The binder covers a patch where a short loop, carrying a tyrosine and flanked by strands, lies near a helix bearing arginine and lysine. This surface belongs to a putative bacterial 3-methyladenine DNA glycosylase.

Target sequence: MSSAYLTAANFQSTDTVTLARNLIGKQLVTTDPNGNRQAYPITETEAYDGPDDLACHASKGRTQRTEVMFGPAGHWYVYLVYGMHEMLNLVTGPADYPAAILIRGVEGISGPGRLTKRLGIDRRFNAKPATPTTGLHLEDAPPIPDSQILATPRIGVDYAGPDWSQRPYRFLLKT

The starting design is a 65-residue helical minibinder: MDEAFKELLERLKKSDPDEIKALIKEFFRKHPGNEKFTEERVLEYLSNMDEDLREEIMEIYRSVQ

Co-folded model of the target and the binder:
């Protein structure tokens, strides 16, 4: 019997960058109200690594919005950008270490807002554990060789300044 | 970036999702034929956004041309 899904224990590390890279190829799994599941291999992620990362929401401290980032690993953090797109993040690291992985793409769907719209992901998932009961969870898969993964600067983080905006914290599965 | 467009983007961050499409439409209707808000210029203003978000804003822009 497969113990297939990833749990909070899998995301306790403060090495957020490695967690984000290793999430490439794992499966984002939805379960609809009828119990039907769909699994989507993850193809693009970004790491937001704690209080020192000037691109991370939490670099400005704990707010009502960022409170979930300071919570337990293995929980979703979902927020709206420009009133238009929901952005899906997985909280990583132990409580009080504010870090997350943004899921930006899965097989067949690119664009982080297009992803959440197509999969029906919105802020009702915010602060929920990444489990099958929630209806949104992660499942393990064979690791993707490093040679098949590109690391690039993150999208839309110029506000973080010339150092943090250029960190290679975005990971893409090569096509 | 144009200052009026920058103000629009900041306003969107504070607005209800149900109001967003109307706010964008209202902005572009107030500036018909304005050389600052041609399709090319608006695409330039949105160049640092994710492609999917940019495409959605441009769809709204085109709907009022």
């Amino acid at each position: 019997m497969s113990s297939a899904y990833l749990t909070a224990a899998n995301f306790q590390s403060t090495d957020t960058v490695t967690l984000a890279r290793n999430l490439i190829g794992k499966q984002l799994v939805t379960t609809d109200p009828n119990g039907n599941r769909q699994a989507y291999p993850i193809t693009e992620t970004e790491a937001y690594d704690g209080p020192d990362d000037l691109a991370c929401h939490a670099s400005k401290g704990r707010t009502q919005r960022t409170e979930v980032m300071f919570g337990p690993a293995g929980h979703w953090y979902v927020y709206l950008v420009y009133g238009m797109h929901e952005m899906l993040n997985l909280v990583t690291g132990p409580a009080d270490y504010p870090a997350a992985i943004l899921i930006r793409g899965v097989e067949g769907i690119s664009g982080p807002g297009r992803l959440t719209k197509r999969l029906g992901i919105d802020r009702r998932f915010n602060a929920k554990p990444a489990t099958p009961t929630t209806g949104l969870h992660l499942e393990d898969a064979p690791p993707i060789p490093d040679s098949q993964i590109l690391a690039t600067p993150r999208i839309g983080v110029d506000y973080a300044g010339p150092d943090w905006s250029q960190r290679p914290y975005r990971f893409l599965l090569k096509t | 970036m144009d200052e009026a467009f920058k103000e629009l983007l900041e306003r969107l961050k504070k607005s209800d999702p149900d109001e967003i499409k109307a706010l964008i439409k209202e902005f572009f209707r107030k500036h018909p034929g304005n050389e600052k808000f041609t399709e090319e210029r608006v695409l330039e203003y949105l160049s640092n956004m994710d492609e999917d978000l940019r495409e959605e804003i441009m769809e709204i822009y085109r709907s009022v041309q």

All structures and binding changes here come from computational prediction, not from the lab.

## Round 1: L12W

Binder L12, in helix 1, rests against target Y82 in that loop. With L12W, predicted binding weakens, so the start remains the working design. The variant cannot be placed reliably; perhaps the indole is too bulky here.

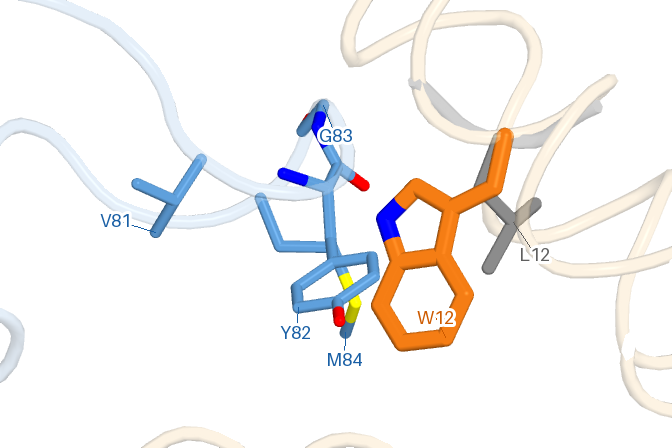
L12W laid onto the earlier pose near target Y82 and G83, with the old side chain gray, the new one orange and target residues blue. Throughout, dashed lines are the polar contacts of just the one model drawn; a bond that most other predictions lack is treated as absent in the text.

## Round 2: I57L

Binder I57, in helix 4, touches target M84. The I57L variant has far lower predicted affinity and is dropped. No dependable pose emerges, but since the two residues are isomers, shape probably matters more than volume.

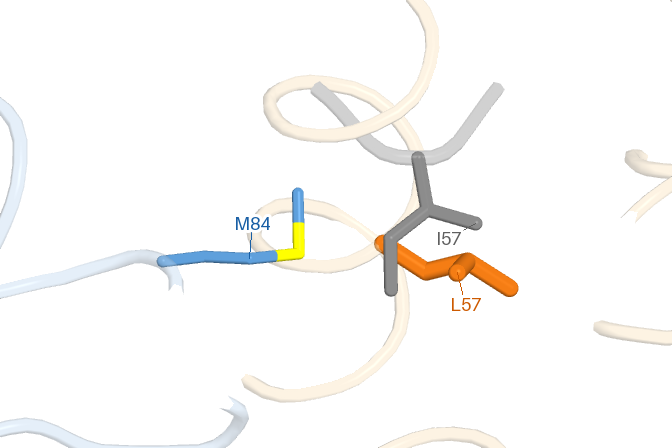
I57L laid onto the earlier pose beside target M84.

## Round 3: K13E

Binder K13, in helix 1, lies against target Y82. K13E boosts predicted binding and enters the working design. The glutamate touches both V81 and Y82 and hydrogen-bonds to the Y82 backbone, which may account for the gain in this setting.

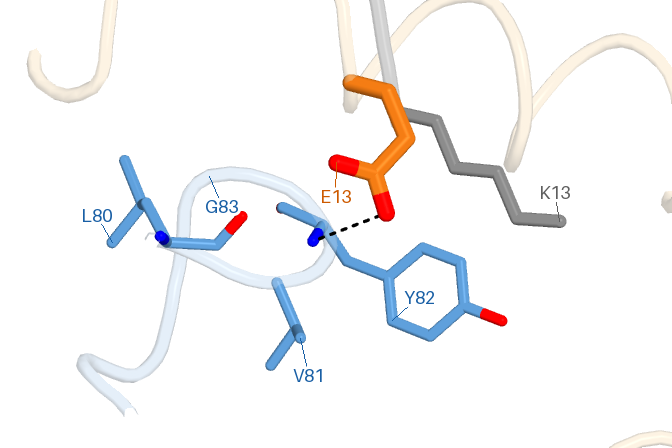
K13E beside target V81 and Y82.

## Round 4: L12E, N48Q and L53Y

Binder L12 contacts target Y82, loop residue N48 grazes G156 and D158, and L53 in helix 4 sits against Y82, M84 and H85. With these substitutions, the binder is predicted to hold far less tightly, and none is kept. Its placement is uncertain. Trading two leucines for a charge and a larger ring could disrupt packing around Y82, though the effects cannot be separated.

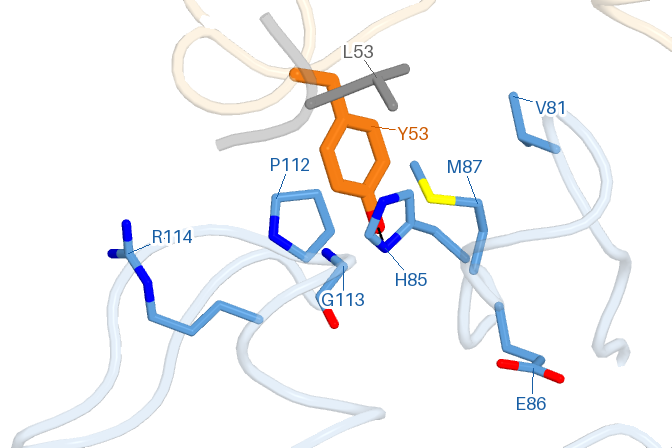
L53Y with target V81, H85 and M87.

## Round 5: E13A

Binder E13 touches target V81 and Y82 and bonds to the Y82 backbone. E13A seems to hurt modelled binding, so glutamate stays. Alanine only brushes Y82, and the lost packing and hydrogen bond are the likely cost.

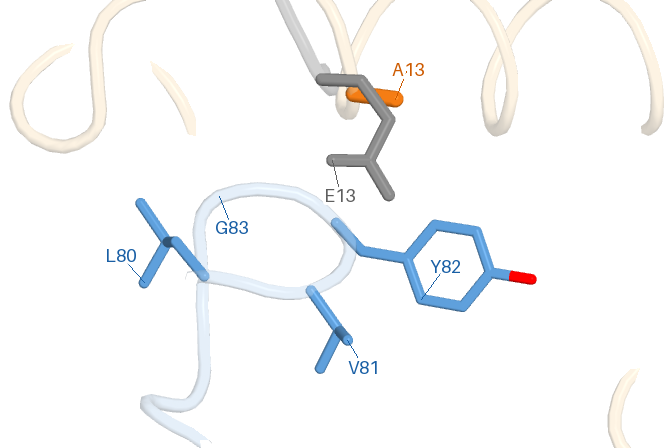
E13A beside target V81 and Y82.

## Round 6: E13Q, I20A and I57M

Binder E13 engages target V81 and Y82, I20 in helix 2 covers G83 and M84, and I57 meets M84. The variant is predicted to outperform the working design, and all three substitutions carry forward.

Q13 keeps Y82, A20 keeps G83, and M57 reaches both Y82 and M84. Binder L12 also gains a main-chain hydrogen bond with the target G83 backbone. The smaller alanine may let the loop settle closer, but no single substitution can be credited.

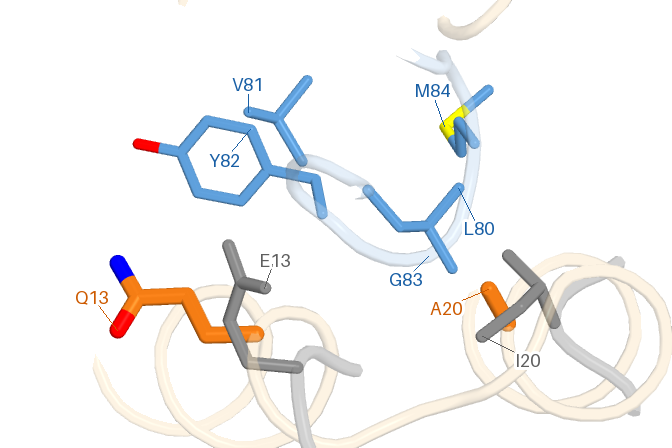
E13Q and I20A around target Y82, G83 and M84.

## Round 7: D50R and L53F

Binder loop residue D50 forms a salt bridge with target R104 and touches P112, while L53 contacts Y82, M84 and H85. With D50R and L53F, computed binding weakens sharply, and both are discarded.

The binder takes a different pose, with R50 against target L80 and near the similarly charged R123, and F53 on Y82, G83 and M84. Charge reversal is a plausible cause, although the ring may contribute.

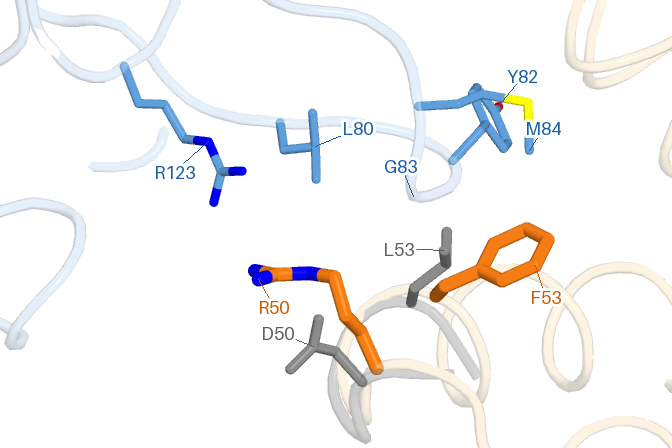
D50R and L53F near target L80, Y82, M84 and R123, with the old binder laid onto the new pose.

## Round 8: S15A and N48D

Both binder positions lie in loops, S15 skimming target L80 and G83, and N48 skimming G156 and D158. Predicted affinity is similar, and the working design stands.

A15 remains peripheral. D48 packs against G156 and D158 and hydrogen-bonds to their backbones, but repulsion from the D158 carboxylate may cancel the benefit.

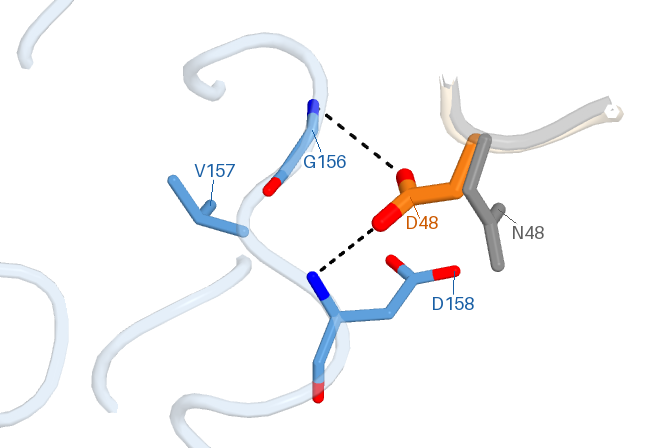
N48D beside target G156, V157 and D158.

## Round 9: D50L

Binder D50, paired with target R104 and touching P112, now changes alone. D50L greatly reduces predicted binding and is set aside.

Leucine contacts target H85, M87 and P112, but the salt bridge is gone, and binder D52 no longer packs against target R114. Nonpolar contact apparently cannot replace the charge pair.

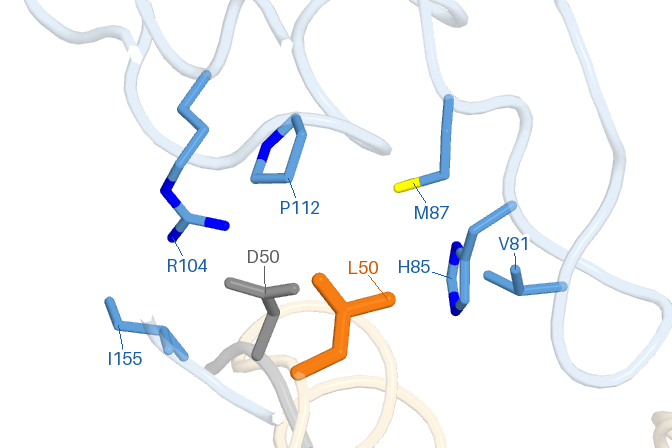
D50L among target H85, M87, R104 and P112.

## Round 10: D52S

Binder D52, in helix 4, nestles against target H85, G111 and R114 and hydrogen-bonds to the backbones of G113 and R114. With D52S, the binder is expected to hold much less tightly, so aspartate stays.

Serine retains only a contact with R114. A carboxylate suits the exposed amides at the start of a target helix, and a short, neutral hydroxyl is probably a poor replacement.

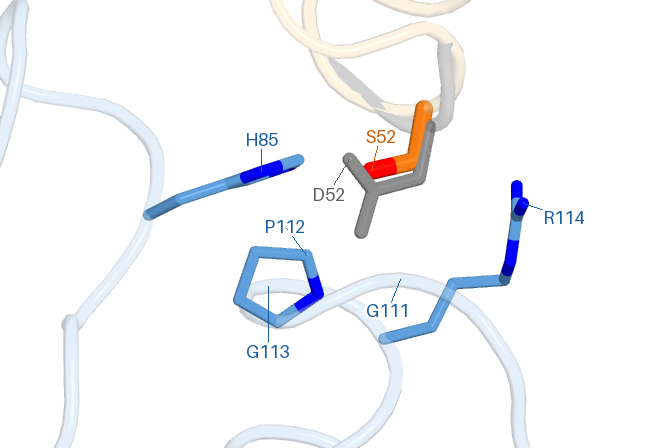
D52S beside target H85, G113 and R114.

## Round 11: D52L

The same binder aspartate, bonded to target G113 and R114, becomes leucine. This seems to hurt modelled binding badly, and it is not kept. There is no trustworthy pose, but leucine has roughly aspartate's shape without its oxygens, which again suggests that the carboxylate matters.

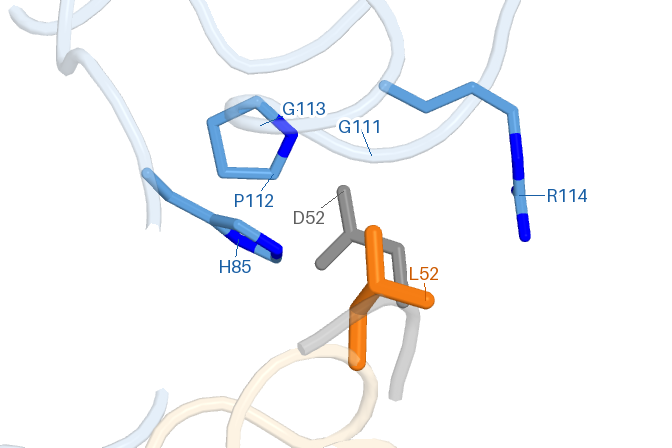
D52L with target H85, G113 and R114.

## Round 12: Q13E, L53I and E56S

Binder Q13 touches target Y82, and L53 spans Y82, M84 and H85. In helix 4, E56 lies against target M84, hydrogen-bonds to H85 and pairs with K117. The variant performs worse in prediction than the working design, which is retained.

I53 loses M84, and S56 keeps a bond to H85 but loses M84 and K117. E13 makes no consistent contact, so its earlier benefit seems to depend on context. Elsewhere, binder N48 gains a backbone hydrogen bond with target G156, while I24 loses M84 and D52 loses H85. Thinner packing around M84 and the missing salt bridge could both contribute.

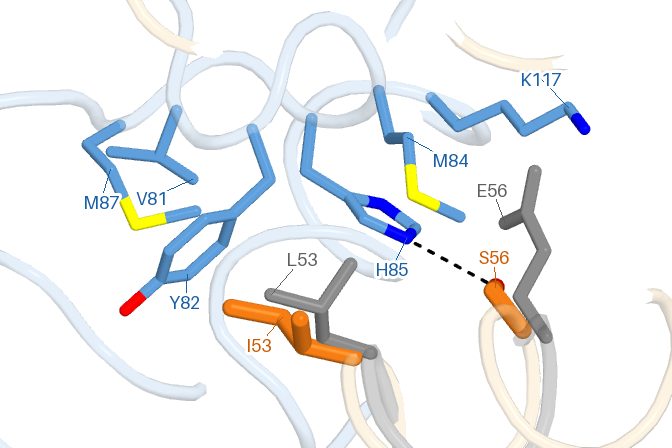
L53I and E56S near target Y82, M84, H85 and K117.

## Round 13: M49F and D50H

Binder loop residue M49 leans on target Y82, and its neighbour D50 engages R104 and P112. With M49F and D50H, predicted binding falls steeply, and neither is adopted.

F49 still meets Y82, whereas H50 touches M87 and P112 without bridging to R104. That loss fits the other results at position 50, though the phenylalanine may share the blame.

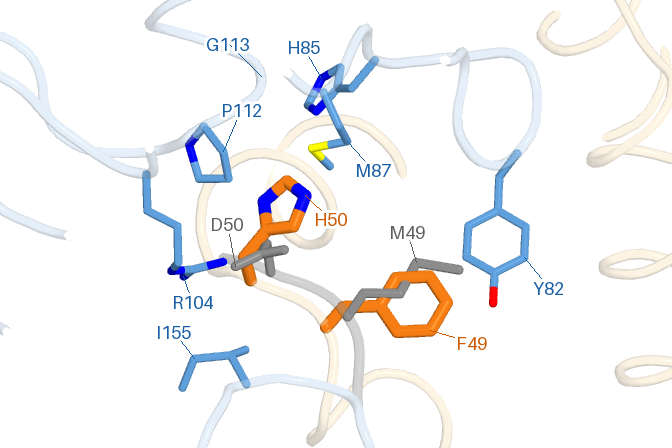
M49F and D50H near target Y82, M87, R104 and P112.

## Round 14: D52T and E56R

Binder D52 bonds to the target backbone at G113 and R114, and E56 engages M84, H85 and K117. This variant's computed affinity is far lower, and it is dropped. Its pose is unresolved, but removing two acids and adding an arginine probably suits this basic patch poorly.

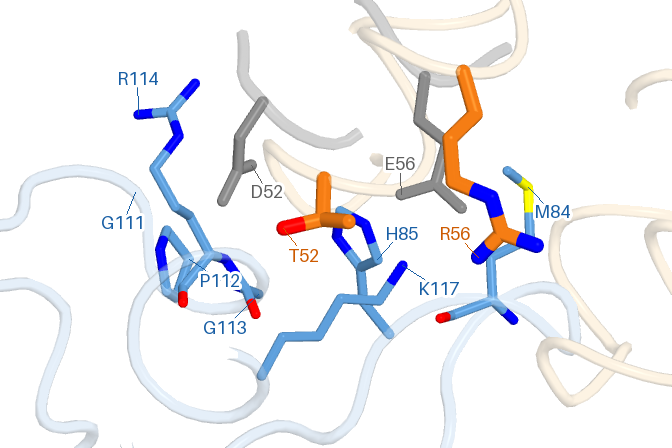
D52T and E56R laid onto the earlier pose near target H85, G113, R114 and K117.

## Round 15: L12D, D16S and E56Y

Binder L12 holds target Y82 and G83, loop residue D16 lightly contacts L80 and G83, and E56 meets M84, H85 and K117. Together the substitutions greatly reduce predicted binding, leaving the working design unchanged. Without a reliable pose, lost leucine packing and a lost salt bridge are only plausible explanations.

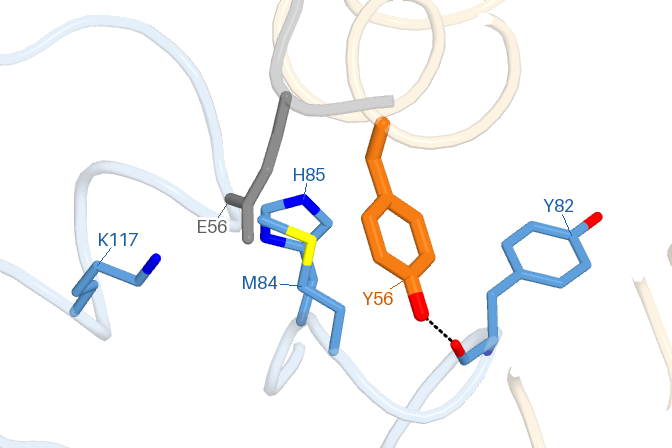
E56Y with target M84, H85 and K117.

## Round 16: I24L and M57I

Binder I24, in helix 2, touches target M84, and M57 touches Y82 and M84. With I24L and M57I, the binder is predicted to hold more tightly, and both are kept. L24 and the restored I57 each rest against M84, so the contacts do not explain the gain or show which substitution supplies it.

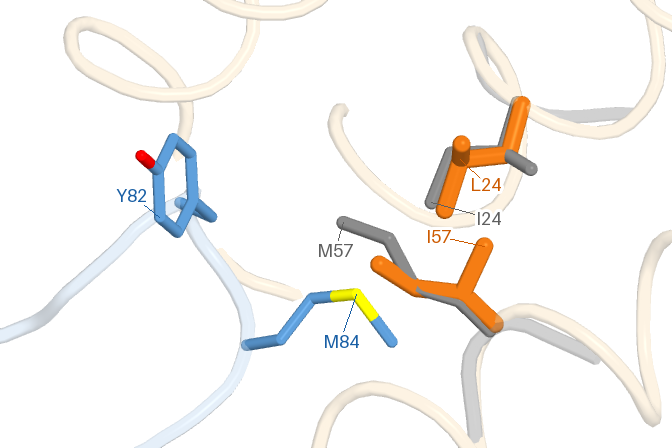
I24L and M57I near target Y82 and M84.

## What the predictions favor

The round 16 design ranks best, far above the start, and its predicted interface is confident. Its net substitutions are K13Q, I20A and I24L.

Final sequence: MDEAFKELLERLQKSDPDEAKALLKEFFRKHPGNEKFTEERVLEYLSNMDEDLREEIMEIYRSVQ

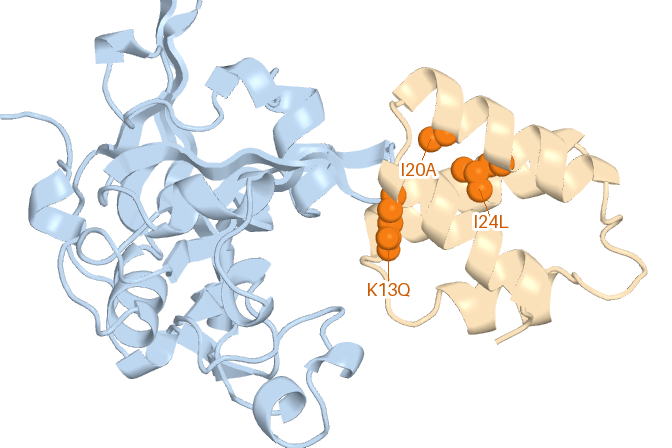
The final complex, with the target pale blue, the binder pale orange and side chains that differ from the start as orange spheres.

The predictions favor a nonpolar cradle for the target's loop and adjoining strands. Binder L9, L12, M49 and L53 surround target Y82, while L24, L53 and I57 enclose M84. Binder P17 meets target L80, and the small A20 lies against G83, which bonds to the L12 backbone.

Beside this cradle they favor acids on the binder: D50 for target R104, D52 for the G113 and R114 backbone, E55 for R114, and E56 for H85 and K117. Single substitutions support D50 and D52 directly, whereas E56 changes only in combinations and E55 is untested.

They disfavor removing the tested acids, placing tryptophan at 12 or leucine at 57, and, on evidence from combinations alone, making 12 acidic or replacing L53.